Designing a small helical binder for a phage tail protein

A methionine sits on one of the helices of our target, a phage tail protein from Gottschalkiaceae bacterium SANA, and several side chains of the starting binder gather around it. That binder is a 92-residue miniprotein with three helices. Every structure here is predicted, and every verdict on binding is computed from those structures, with nothing measured.

Here is the target, possibly one domain of the full protein: MNYNKTTWGERQVEFPNRFTRVENEDGTITLTPAFGNVIQGGTPLSVGNMQKIDDELEFLDKKVSISKSATILASGWVQNGSLWEYTIADPIIDAETVADVVATPTEKEKAAGSWTHTETLAGSMKIYSTQDQTQDIQVTIYFSKVVST

And here is the starting binder: SNLSFDQLMDIFLNVMKQYMDRYEKATSAEELKAIKAEAKEILDAIIKLLEEQAEKEENKKLAEKFTSHAKKIIDRLMKLFDTKIELYEKMN

Backbone model:
């Protein structure tokens, strides 16, 4: 996701992460730049360039998110009243974690528009559907933690 | 080294962007820990070079302010890594 990201004309060298490594007599390590030739001139240093990095870090910090792939098994749906439920257990899910289930359009077609909503519980989440499912559906589950302190 | 303070700061910002991208794309605690350790080593080495070059700058106070801010930026990135590592370690 690339919200509010600004493109910079950055100075570039052939090997920006390349250093030679020398162990000093006191046990510390000295890294000596081995950057090679300049291949693109950079934007002059400014408060604005530093501020853009600060803004990007703040954006990343507002919503720390991870994901995993999962298969929603056709055999795992259980009817409860007028709805069918599928439970995904994961210890990452708690009161401060939001979980979102996302499928590609092709995979979502297998559900025929039957998935209505989700619910987050301690240690699990549920997907609700108006019908049983006949096919396994490949999804990505995104877990986001709201950082409070 | 013959790199100016401005050239070193440009390199710092570029390296930061690269590690922020790797932070976003990593998909395991083990991968994040490896990237974090690499980033810390390289970024601290660049800070050392910035500190050395700041002593030589005509406007030393301004160079020291930029270097101090760069250190805070590194600290924020390390905290981002720590938070994402914690999440992956909780996930089943």
């Amino acid at each position: 996701m690339n919200y509010n990201k600004t493109t910079w004309g950055e100075r570039q060298v052939e090997f920006p992460n390349r250093f030679t490594r020398v162990e000093n007599e006191d046990g510390t390590i000295t890294l000596t730049p081995a950057f090679g030739n300049v291949i693109q001139g950079g934007t002059p240093l400014s408060v604005g360039n530093m501020q853009k990095i600060d803004d990007e870090l703040e954006f990343l910090d507002k919503k720390v998110s991870i994901s995993k792939s999962a298969t929603i098994l056709a055999s795992g749906w259980v009817q409860n009243g007028s709805l069918w439920e599928y439970t995904i257990a994961d210890p990452i899910i708690d009161a401060e974690t939001v979980a979102d289930v996302v499928a590609t359009p092709t995979e979502k077609e297998k559900a025929a528009g039957s998935w209505t909503h989700t619910e987050t519980l301690a240690g699990s989440m549920k997907i609700y559907s108006t019908q049983d499912q006949t096919q396994d559906i490949q999804v990505t589950i995104y877990f986001s933690k709201v950082v409070s302190t | 080294s013959n790199l100016s303070f401005d050239q070193l700061m440009d390199i710092f910002l570029n390296v930061m962007k690269q590690y922020m991208d790797r932070y976003e794309k990593a998909t395991s605690a083990e991968e994040l820990k490896a990237i974090k350790a690499e980033a810390k080593e390289i970024l601290d080495a660049i800070i050392k070079l910035l500190e050395e070059q700041a002593e030589k700058e005509e406007n030393k106070k301004l160079a020291e302010k930029f270097t101090s801010h760069a250190k805070k930026i590194i600290d924020r990135l390390m905290k981002l890594f720590d938070t994402k590592i914690e999440l992956y370690e909780k996930m089943n």

The methionine is the target's M50, in a helical stretch that also carries I53, D54 and L57. Further along come a loop bearing F59 and L60, then a strand with V64 and I66. We change the binder two residues at a time and compare each design with the best so far, the incumbent.

Design 1. We begin with N14->D/K84->R, and between this variant and the incumbent, the better predicted binder is the incumbent. The binder's N14, on helix 1, only grazes the target's E10, R11 and P16, while K84, on helix 3, rests against the target's I66. Arginine keeps the positive charge but ends in a broader group, which may fit less well there. The variant has no reliable placement on the target, so we have no new contacts to test that idea.

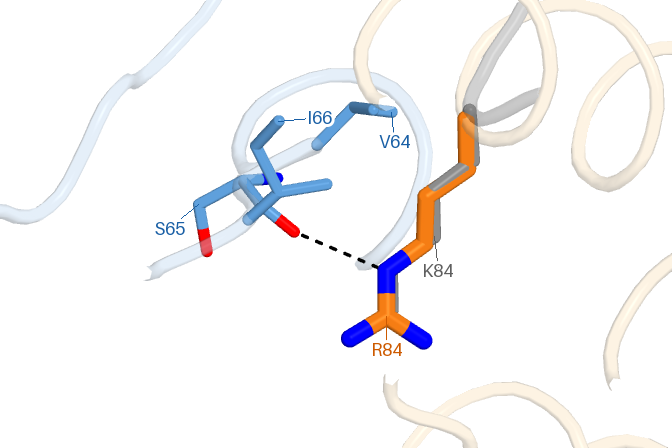
K84->R beside the target's V64, S65 and I66, with the old side chain gray, the new one orange and target residues blue. Each close-up shows one of several predicted models, with close polar atoms joined by dashes; the text counts only contacts that most of the models share.

Design 2. Where we make M20->A/M91->T, the predicted affinity slips. M20, on helix 1, lies across the target's E56, L57 and L60. M91, in the binder's tail, nestles among the target's I66, K68, I92 and F143. Both replacements are shorter, and threonine is partly polar, so lost hydrophobic contact is a reasonable guess. Again the binder's position is uncertain, and either change could be responsible.

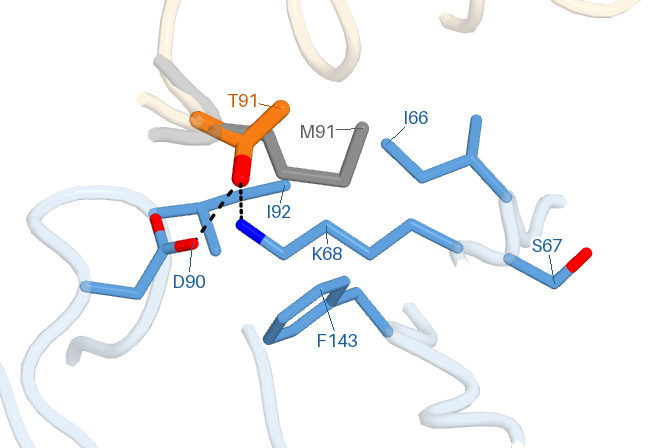
M91->T with the target's I66, K68, I92 and F143.

Design 3. Next comes E24->G/E86->P, and predicted affinity is about maintained. Glycine gives up the contact that E24, on helix 1, makes with the target's L60. Position 86, late in helix 3, has no lasting contact as either glutamate or proline. Both newcomers tend to destabilize helices, but perhaps they lie near enough to the helix ends to be tolerated. We keep the incumbent, as we do for any tie.

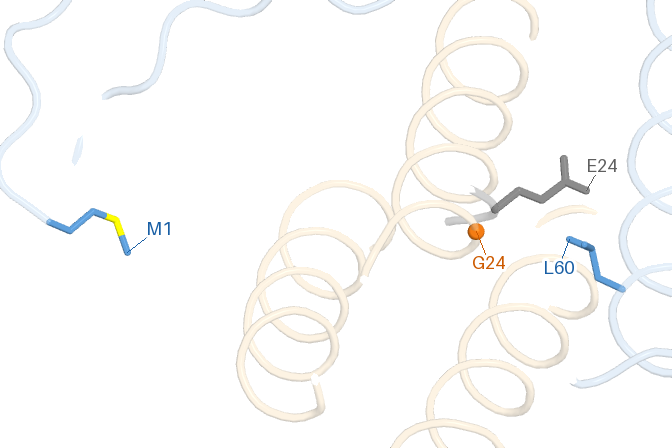
E24->G near the target's M1 and L60.

Design 4. With Q7->H/E41->H in place, computed binding stays roughly level. On helix 1, histidine leans on the target's R11 just as glutamine does. On helix 2, E41 gives up its salt bridge to the target's R21, and the histidine touches the target's I29 as the binder shifts. That salt bridge appears dispensable.

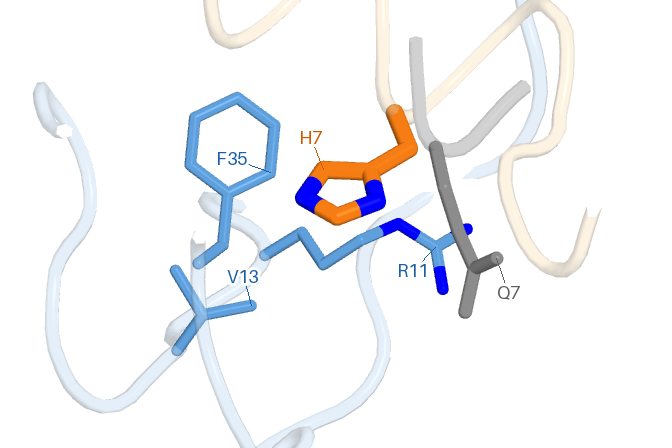
Q7->H with the target's R11, V13 and F35.

Design 5. Upon E41->M/L49->Q, the complex is predicted to form about as readily. The bridge to the target's R21 goes again, and methionine settles against the target's L31. Glutamine at 49 keeps the leucine's contact with the target's P33. These two helix 2 positions seem to accept quite different chemistries.

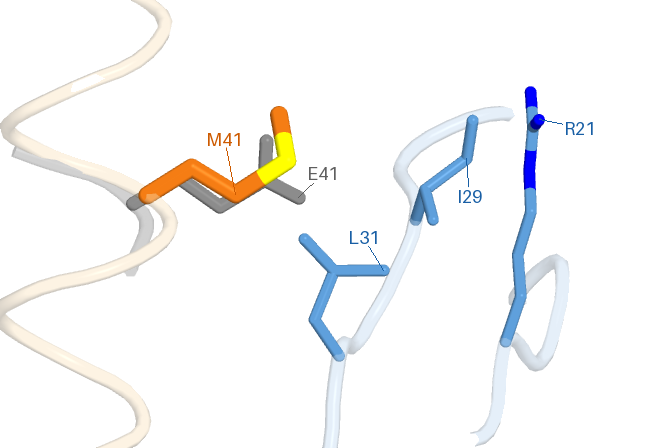
E41->M with the target's R21, I29 and L31.

Design 6. Carrying L87->E/Y88->F, the binder is predicted to underperform the incumbent by a wide margin. L87, near the end of helix 3, sits among the target's V64, I66, I92 and K145, and Y88 also touches I66. The variant cannot be placed with confidence. Phenylalanine removes only a hydroxyl, whereas glutamate brings a charge into a largely hydrophobic patch, so position 87 is the likelier cause, though the two are not tested apart.

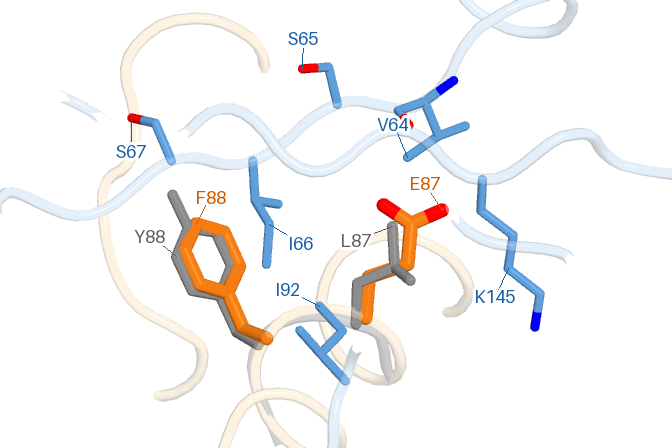
L87->E/Y88->F, superimposed on the incumbent, with the target's V64, I66, I92 and K145.

Design 7. Set K17->F/H69->I against the incumbent, and neither is clearly the better predicted binder. K17, on helix 1, trades a salt bridge to the target's E10 and contact with I53 for a ring against the target's Y3 and W8. H69, on helix 3, loses its hydrogen bond to the target's D54, while isoleucine meets the target's V47 and M50. The binder's R76 also gains a salt bridge to the target's E58. Gains and losses plausibly cancel.

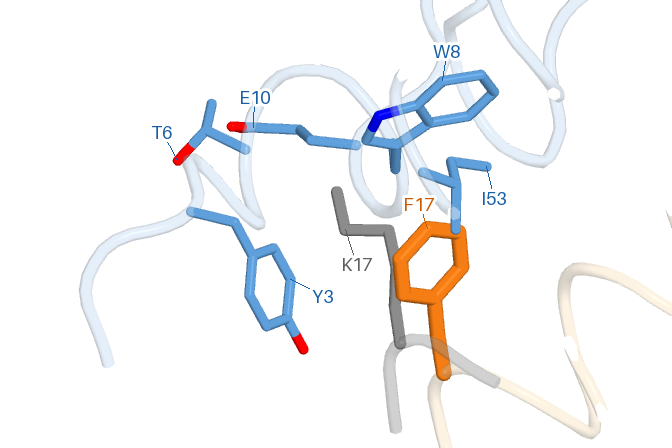
K17->F with the target's Y3, W8, E10 and I53.

Design 8. When L87->R/K90->L is made, predicted affinity drops sharply, and no dependable arrangement emerges. K90, on helix 3, touches the target's I92 and pairs with its D94. Leucine cannot form that salt bridge, although it does remove a like charge near the target's K145. Arginine at 87 would put one back, amid hydrophobic side chains. Both charges have now accompanied large losses at 87, suggesting a need for a nonpolar residue, though each came with a second change.

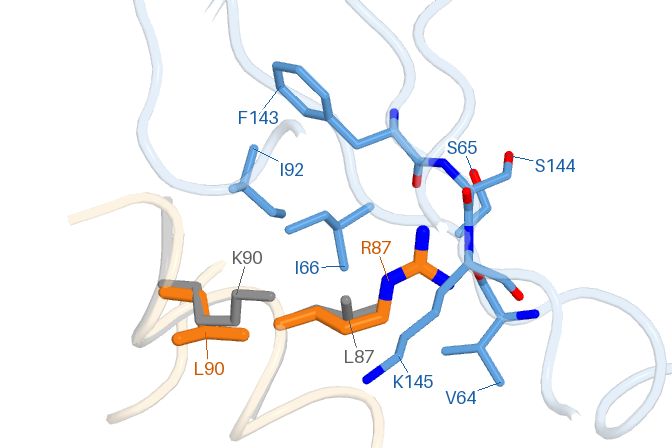
L87->R/K90->L, superimposed on the incumbent, with the target's V64, I66, I92, F143 and K145.

Design 9. Now we have N14->D/N92->Q, with predicted affinity essentially maintained. Aspartate at 14 just brushes the target's P16. At the binder's last residue, glutamine keeps contact with the target's P91 but loses backbone hydrogen bonds to K68 and D90. Notice that N14->D is tolerated here, which points suspicion for design 1 toward K84->R.

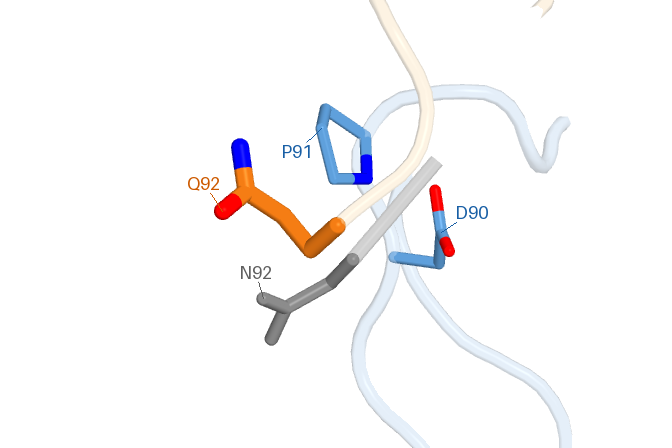
N92->Q with the target's D90 and P91.

Design 10. With M20->Y/I42->M in place, computed binding rises. Tyrosine lies against the target's F59 and L60, where methionine touched E56, L57 and L60. On helix 2, position 42 loses its contact with the target's F19. The binder shifts, and its F66 gains the target's N49 and I53. An aromatic ring beside F59 is an attractive explanation, but we cannot separate it from the other change. Both go forward in the new incumbent.

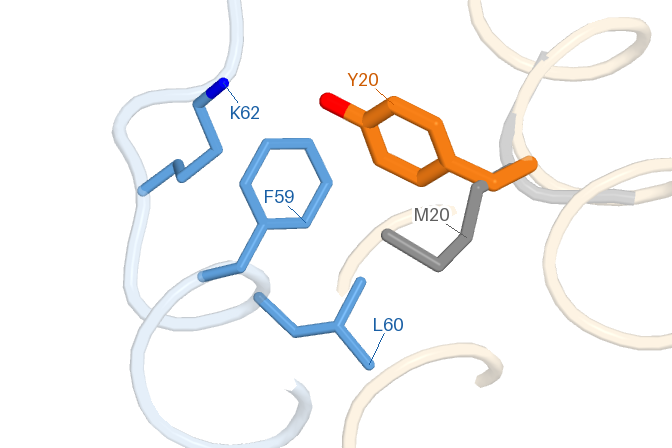
M20->Y, with the two binders superimposed, beside the target's F59, L60 and K62.

Design 11. After E58->D/L80->D, the complex is predicted to form far less readily. The binder's E58 is in a loop and has no consistent partner. L80, on helix 3, rests on the target's L60. The variant's placement is uncertain, but a short, charged aspartate against a leucine is the probable trouble, since it gives up nonpolar contact and is costly to strip of water.

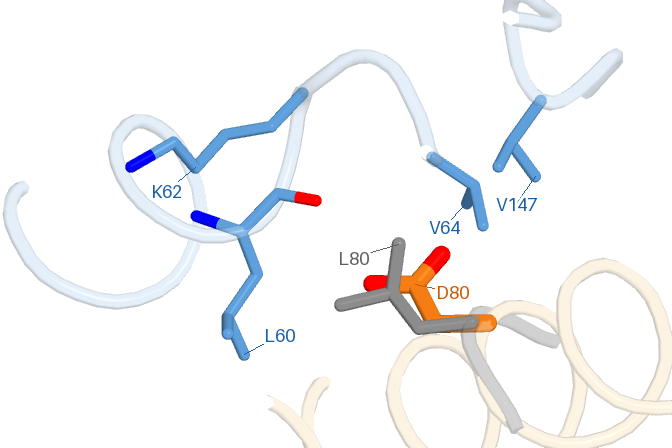
L80->D, superimposed on the incumbent, with the target's L60, K62, V64 and V147.

Design 12. With D6->Q/M42->T, the binder is predicted to outperform the incumbent. D6, early in helix 1, touches the target's P44. The longer, neutral glutamine reaches the target's G42 and T43 and hydrogen bonds to the T43 backbone, while threonine at 42 only skims the target's L31. The binder's M16 and L77 also gain the target's L60, as Y20 loses it. The hydrogen bond may explain the gain, though it is not isolated. This becomes the incumbent.

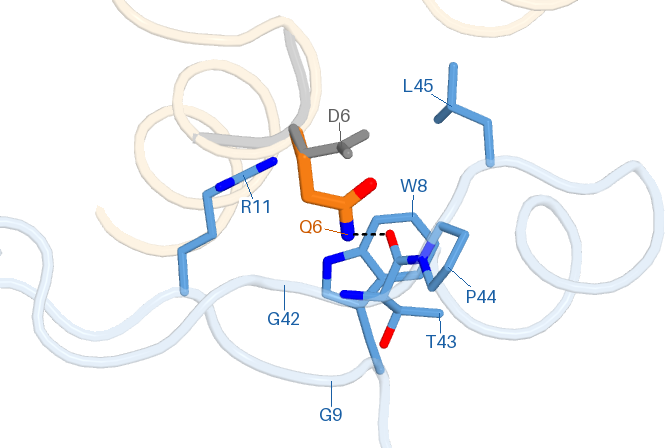
D6->Q, with the two binders superimposed, beside the target's G42, T43, P44 and L45.

Design 13. Comparing Q7->E/L49->M with the incumbent, the prediction prefers neither. Glutamate keeps the contact with the target's R11 and adds a salt bridge to it. Position 49 now has no regular partner as leucine or methionine. The added bridge brings no evident benefit, perhaps because water competes for both charges.

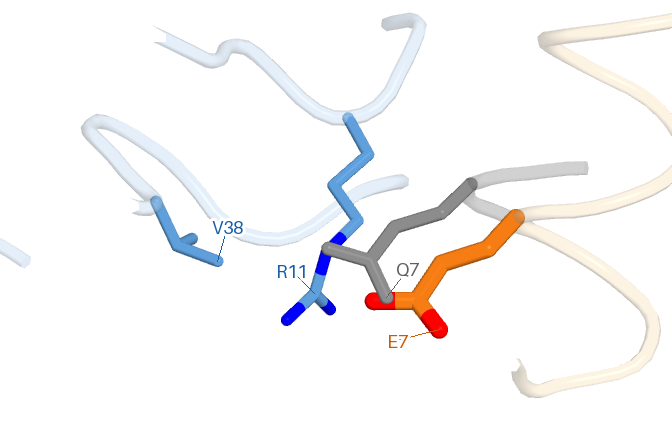
Q7->E with the target's R11 and V38.

Design 14. Where F66->M/A70->L is made, predicted affinity declines. F66, on helix 3, spreads over the target's W8, L45, S46, N49, M50 and I53. Methionine keeps only L45 and M50 and adds no new partner in exchange, which may account for the loss. Position 70 makes no steady target contact either way, but a bulkier leucine could disturb the binder's own packing.

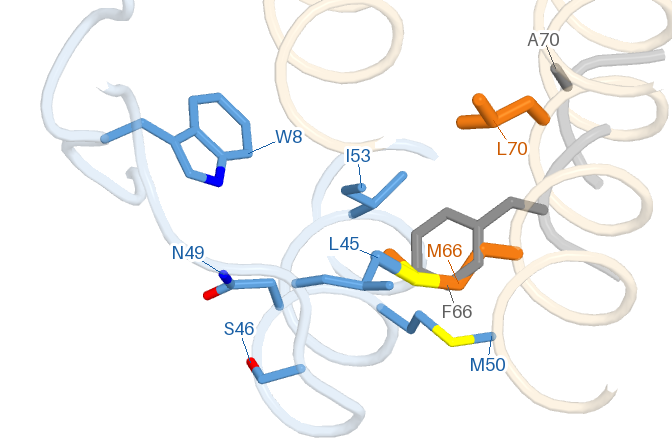
F66->M/A70->L with the target's W8, L45, S46, N49, M50 and I53.

Design 15. Next is L3->Y/F66->H, and predicted affinity improves. Near the binder's N terminus, L3 hardly reaches the target's F35, whereas tyrosine lies against both V13 and F35. Histidine at 66 covers less than phenylalanine, but it keeps the target's M50 and hydrogen bonds to D54. The binder shifts, bringing its F5, Q6 and M9 onto M50. A ring with a polar partner may compensate for the lost packing, or the tyrosine may supply the gain. We carry both forward.

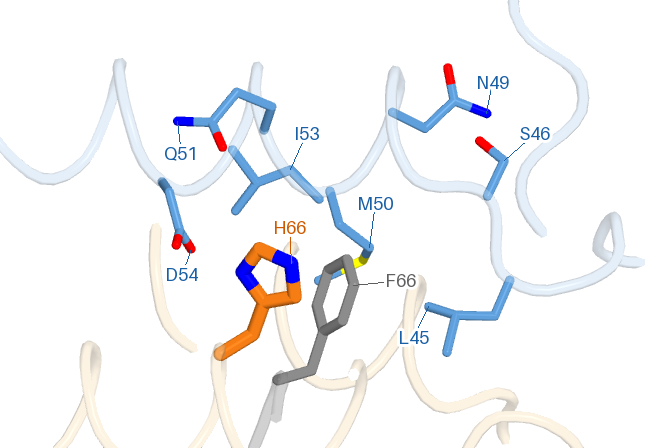
F66->H with the target's L45, M50, I53 and D54.

Design 16. With N14->S/M91->V in place, computed binding falls steeply. Position 14 stays marginal, with serine just grazing the target's P16. Valine at 91 still touches the target's I66, I92 and F143 but loses K68. The binder shifts, and its F5 and Q6 leave the target's M50. As in design 2, a short, branched residue may fill this pocket poorly, although the local contacts hardly explain so large a drop.

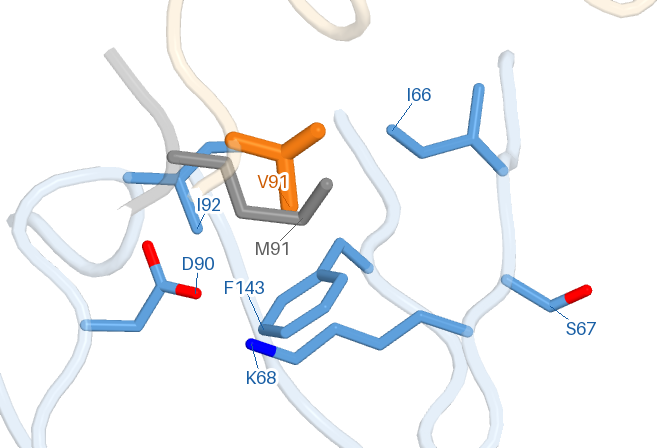
M91->V with the target's I66, K68, I92 and F143.

The best overall is design 15, which differs from the start by L3->Y/D6->Q/M20->Y/I42->T/F66->H. It has a confidently modelled interface and is predicted to bind far better than the starting design.

Its sequence is: SNYSFQQLMDIFLNVMKQYYDRYEKATSAEELKAIKAEAKETLDAIIKLLEEQAEKEENKKLAEKHTSHAKKIIDRLMKLFDTKIELYEKMN

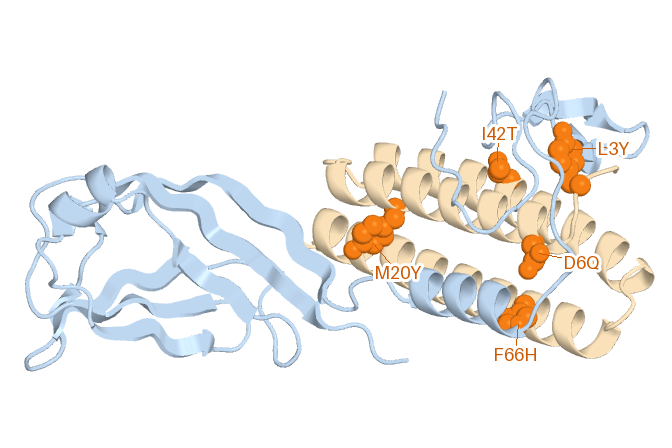
The whole final complex, with the target pale blue, the binder pale orange and side chains that differ from the start as orange spheres.

So what does this target want? Remembering that the changes came in pairs, the predictions favor an extended hydrophobic face on helices 1 and 3. That means F5 and M9 on the target's M50, an aromatic residue at 20 beside the target's F59 and L60, leucines at 80 and 87, and a long methionine at 91 among the target's I66, I92 and F143. They also favor tyrosine at 3 against the target's V13 and F35, and well-placed hydrogen bonds, from glutamine at 6 to the target's T43 and from histidine at 66 to its D54.

The predictions argue against charges at 80 or 87 and short side chains at 91, and more tentatively against methionine at 66 or arginine at 84. Binder positions 7, 41 and 49 look permissive, and adding a salt bridge at 7 or removing one at 41 makes little predicted difference.